Client: Which surface of the target does this binder cover?

Consultant: The target is a TfoX-like protein from Paracoccus, and the 73-residue helical minibinder covers a patch of strands and loops rich in methionines and aromatic residues, with basic side chains around it. All structures and binding effects here are computed, with no experimental test.

Client: The target sequence is: MARDPGLEELLRTDIGDLPGLSEKPMFGGLCFMVNGNMMQFVREDGAMYRVGKTNEKAALDLPGTEAMYQRGVRKHGLVWLSGDQFDDDDTRRILTDLARESVQSLPPKE

The starting binder is: SLAEREAEEVDALDIAFMESALEMYVDRFRRRMARAGGGEARRLLEEFERELRDFAEFFREYMRRAYERALAQ

Here is the predicted structure of the unmutated complex.
Amino acid sequence: MARDPGLEELLRTDIGDLPGLSEKPMFGGLCFMVNGNMMQFVREDGAMYRVGKTNEKAALDLPGTEAMYQRGVRKHGLVWLSGDQFDDDDTRRILTDLARESVQSLPPKE
Amino acid sequence: SLAEREAEEVDALDIAFMESALEMYVDRFRRRMARAGGGEARRLLEEFERELRDFAEFFREYMRRAYERALAQ
Repeated sequence: MARDPGLEELLRTDIGDLPGLSEKPMFGGLCFMVNGNMMQFVREDGAMYRVGKTNEKAALDLPGTEAMYQRGVRKHGLVWLSGDQFDDDDTRRILTDLARESVQSLPPKE
Repeated sequence: SLAEREAEEVDALDIAFMESALEMYVDRFRRRMARAGGGEARRLLEEFERELRDFAEFFREYMRRAYERALAQ
């Protein structure tokens, strides 16, 4: 398993004590969910943030962030932060805030 | 309705999120298999099978909850 407990704990700390927060290991990483809605995913080489369409531009303006693509098609609302950028606490904090805002506005999946 | 449209958009982004995580995992798996010797290759296949089985169970539950939400609307 290519999980990284140090990076997982770092993101857990970034998120803090958030009501409805749960974790699901998957695909060699760890997914953080709020009321059943996926928010963040981390593995040894980086993290994916569900910032939503509204917050995507703000997220992509941050240093070290990348748009997500699948077969050349943009996955709007999802942003990647490469693992070698994790020392930038400000970028992680802002990404987390944007993802939290996006997910907290969603109906719960329970 | 507006609530239905918002729920469908939310589910689509969750599915896109899961698709992205799966695609990255498959790409890594392909790279690891290209470099693996016999014993290592078998261990990687067993790990891959286990991950897919776990995901299938999770996804089945996810779809069940989505269906229940649609019925409640």

Which direction does binding move with the binder swaps E51A+F55G?

Consultant: Sharply downward, in the prediction. Originally, binder Glu51 hydrogen-bonds to the backbone of target Phe27, while binder Phe55 rests against that same loop residue. The candidate cannot be placed reliably, so its contacts are unknown, and neither swap alone can be blamed.

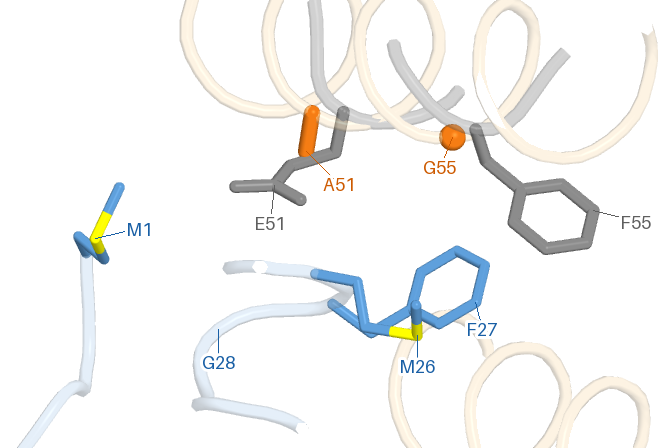
E51A+F55G is overlaid on the earlier pose near target Met26 and Phe27, with old side chains gray, new ones orange and target residues blue. The close-ups each come from a single predicted structure, whose polar contacts are dashed; some don't hold up in repeat predictions, and the text doesn't count them.

Client: Does the F55H candidate lose affinity?

Consultant: Yes, predicted affinity is lost. Histidine trades packing against target Phe27 for contact with target Met26 and a hydrogen bond to the backbone of target Pro25. Binder Asp14 also lets go of target Met38. The new contacts apparently do not compensate.

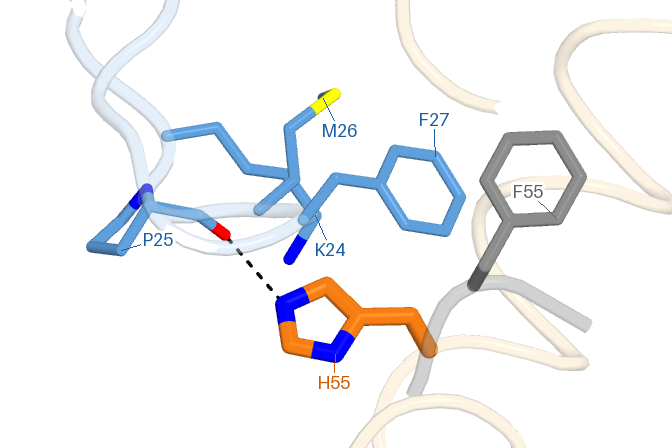
F55H is shown beside target Pro25, Met26 and Phe27.

Client: Does D14N weaken or strengthen the grip?

Consultant: It strengthens the predicted grip and enters the working design. In helix 2, binder Asp14 forms salt bridges with target Arg50 and Lys109. Asparagine gives these up but hydrogen-bonds to target Asn37 and Arg50, keeping the bond to the target's Met38 backbone. An amide both donates and accepts hydrogen bonds, which may suit this site better than a charge.

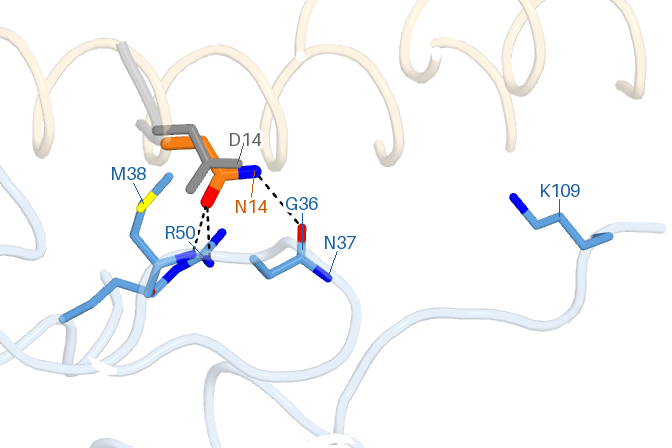
D14N is shown among target Asn37, Met38, Arg50 and Lys109.

Client: Does F55G alone make a better or a worse binder?

Consultant: A worse one, by prediction. Without its ring, this helix 3 position only grazes target Phe27. Lost packing is the likely cost, and glycine may also loosen the helix.

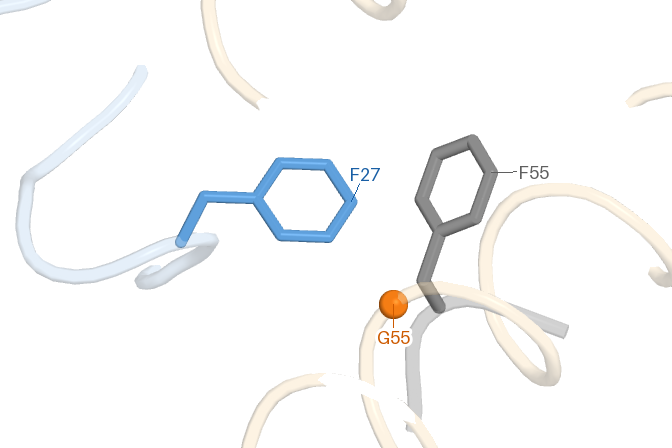
F55G is shown next to target Phe27.

Client: Where does N14T land relative to the working design?

Consultant: Far below it in predicted binding. Threonine still touches target Met38 and bonds to target Arg50, but loses the hydrogen bonds to the target's Asn37 and Met38 backbone. Its short, branched side chain probably cannot span these partners.

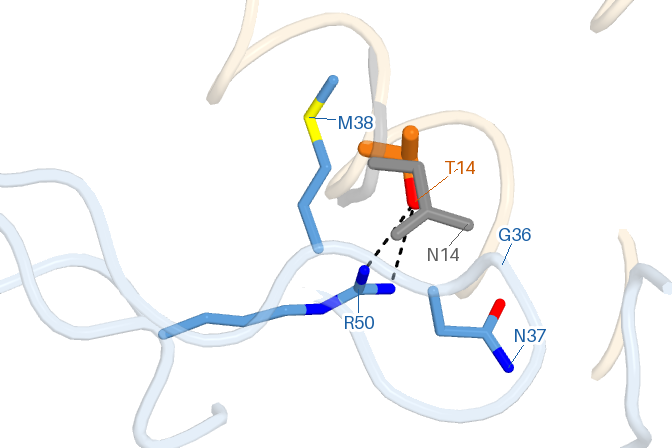
N14T is shown with target Asn37, Met38 and Arg50.

Client: Which way does binding move with R32Y+F58Y?

Consultant: Predicted binding stays about flat, so neither swap is kept. Binder position 32 touches target Met1 either way. Binder Tyr58 retains phenylalanine's contacts with target Lys24, Met26 and Met38, though not Met33, suggesting that another aromatic ring is tolerated.

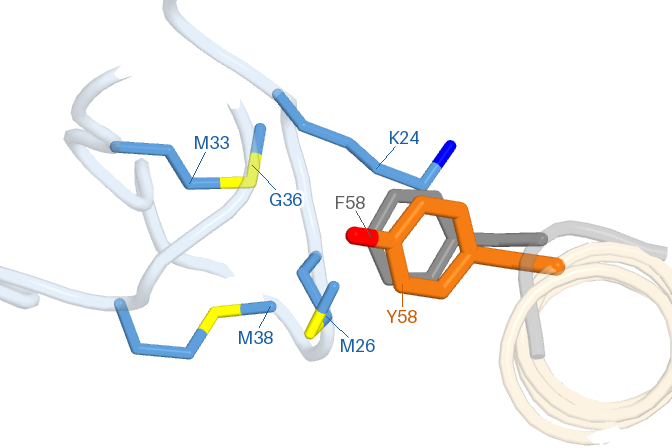
F58Y is shown with target Lys24, Met26, Met33 and Met38.

Client: Does Q73R cost any affinity?

Consultant: No, computed affinity is preserved, and the working design stands. The binder's terminal residue makes no lasting target contact as either glutamine or arginine.

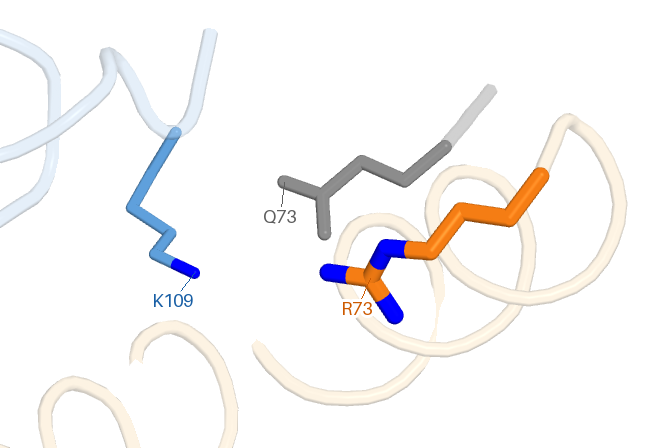
Q73R is shown with target Lys109.

Client: Does F58K tighten or loosen the hold?

Consultant: It greatly loosens the modelled hold. Binder Phe58 lies against target Lys24, Met26, Met33 and Met38, whereas lysine keeps only the first of these. A charged tip is presumably a poor substitute for a ring among nonpolar methionines.

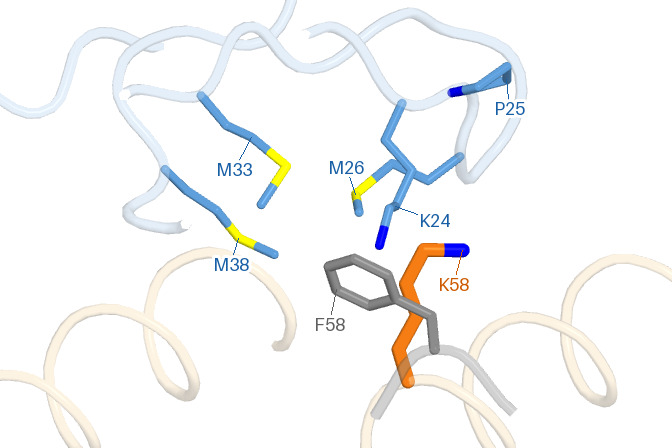
F58K is shown facing target Lys24, Met26, Met33 and Met38.

Client: Is the binder better or worse with M24R+E51Q?

Consultant: It is expected to be worse. Binder Met24 nestles against target Phe41, Arg43, Met68 and Trp80. Arginine keeps only the tryptophan packing and brings positive charge near target Arg43. Binder Gln51 preserves the bond to the target's Phe27 backbone, so position 24 is the likelier cause, although the swaps are not separated.

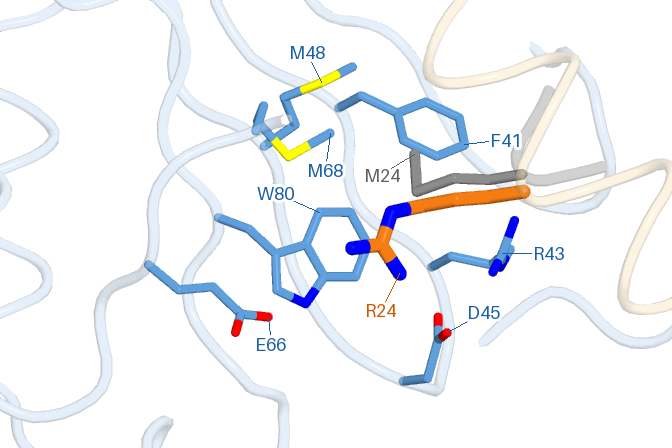
M24R is shown among target Phe41, Arg43, Met68 and Trp80.

Client: Where does E6F stand against the working design?

Consultant: Above it in predicted binding, so it is carried forward. Neither residue at this helix 1 position steadily touches the target. Elsewhere, binder Asp11 gains a salt bridge to target Arg50, and binder Asn14 shifts a hydrogen bond from target Asn37 to the target's Gly36 backbone. The contacts do not clearly explain the gain.

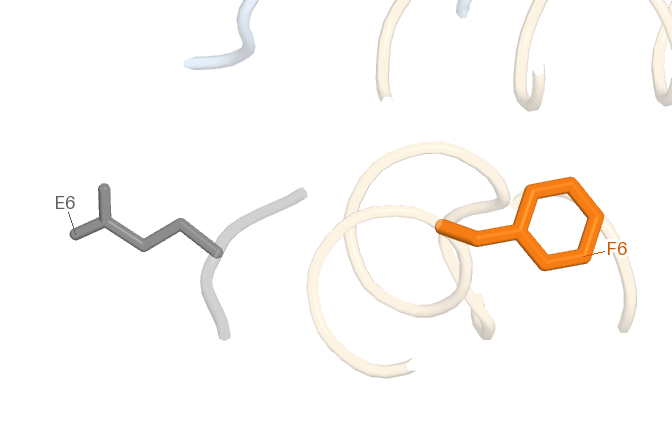
E6F is shown with the old binder overlaid on the new pose and no target residue near enough to draw.

Client: Which direction does F17A take binding?

Consultant: Downward, as modelled. Binder Phe17 reaches across the target's strands to Met38, Met39, Gln40, Phe41, Met48, Arg50 and Leu78. Alanine touches only target Met38 and Leu78, probably leaving a hollow in the interface.

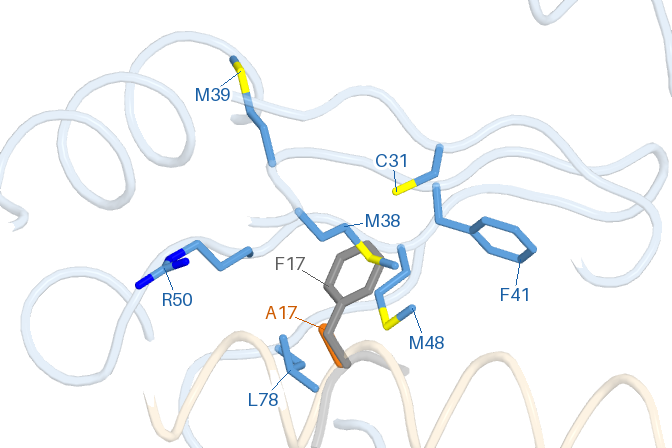
F17A is shown against target Met38, Phe41, Met48, Arg50 and Leu78.

Client: Does the L13A candidate lose affinity?

Consultant: No, predicted affinity holds, though the swap is not kept. Binder Leu13 contacts target Arg50, Gly77 and Leu78, while alanine merely brushes that arginine. This packing appears dispensable.

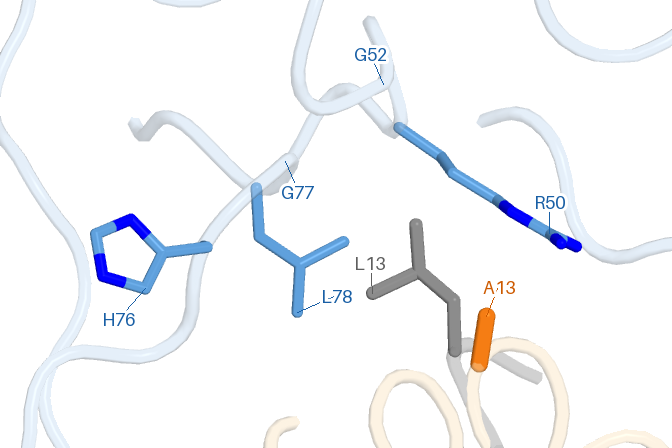
L13A is shown near target Arg50, Gly77 and Leu78.

Client: Does M24L+R28S weaken or strengthen the grip?

Consultant: It strengthens the computed grip, and both swaps join the working design. Binder Leu24 stays against target Arg43 and Trp80 but leaves target Phe41. Binder Arg28 has a salt bridge to target Asp45, yet sits near the like-charged target Arg43; serine gives up the bridge and hydrogen-bonds to that arginine. Relieved repulsion is plausible, but binder Arg31 now approaches the same charge, and neither swap can take sole credit.

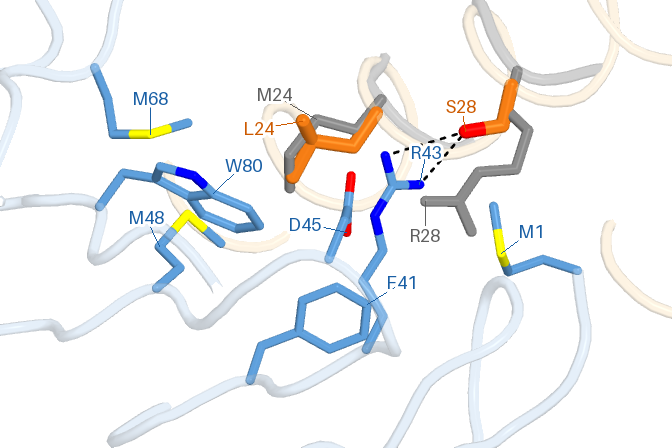
M24L+R28S is shown with target Phe41, Arg43, Asp45 and Trp80.

Client: Does R32M give a better or a worse binder?

Consultant: Neither; it is predicted to stay comparable, and binder Arg32 remains. Both side chains lean on target Met1, so charge seems unimportant here.

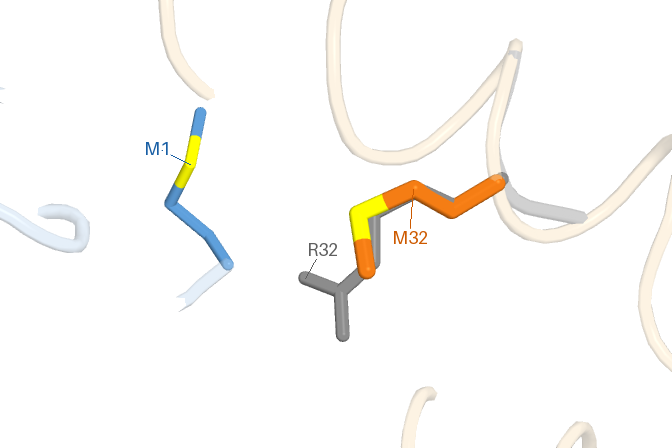
R32M is shown beside target Met1.

Client: Where does L24Y land relative to the working design?

Consultant: Below it in expected affinity. Tyrosine keeps leucine's contacts and adds target Met68, but binder Ser28 loses its hydrogen bond to target Arg43. The bulkier ring may disturb that neighbouring arrangement.

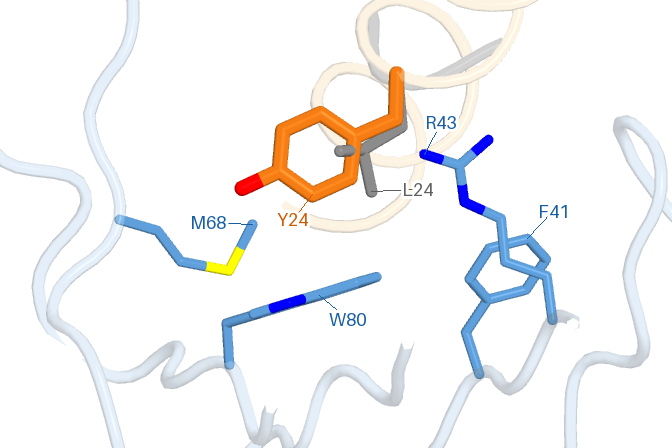
L24Y is shown among target Arg43, Met68 and Trp80.

Client: Which way does binding go with S20A+F58V?

Consultant: Downward, by prediction. Binder Ala20 keeps serine's contact with target Met48 and adds target Lys75. Binder Val58 touches target Lys24 but misses target Met26, Met33 and Met38. That resembles F58K and suggests position 58 is responsible, without clearing S20A.

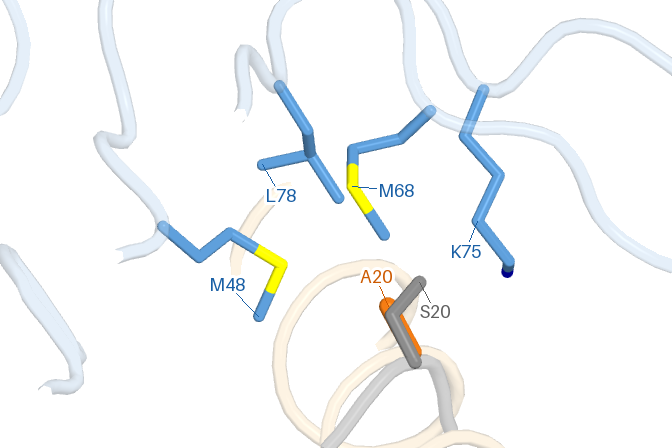
S20A is shown near target Met48 and Lys75.

Client: Which design is best overall?

Consultant: The one carrying E6F+D14N+M24L+R28S, which has a confidently modelled interface and is predicted to bind far better than the start.

Its sequence is: SLAERFAEEVDALNIAFMESALELYVDSFRRRMARAGGGEARRLLEEFERELRDFAEFFREYMRRAYERALAQ

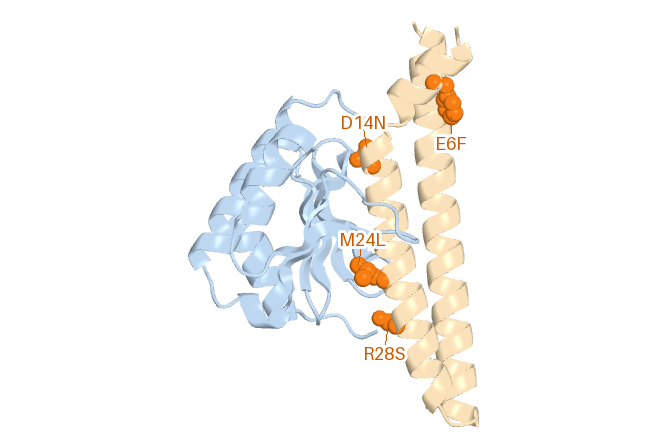
The final complex shows the target in pale blue and the binder in pale orange, with side chains that differ from the start as orange spheres.

Client: What does this target want from a binder?

Consultant: The predictions favor aromatic anchors on binder helices 2 and 3: Phe17 against the target's strands, Phe55 against target Phe27, and phenylalanine or tyrosine at 58 against the target's methionines. They also favor asparagine at binder position 14, bonding to the target's Arg50 and Met38 backbone. Near target Arg43, they prefer binder Leu24 and Ser28 as a pair. Binder Phe6 helps for unclear reasons, while positions 13, 32 and 73 tolerate the swaps tried.

They disfavor shrinking the anchors, histidine at binder position 55, lysine at 58, threonine at 14, and tyrosine or probably arginine at 24.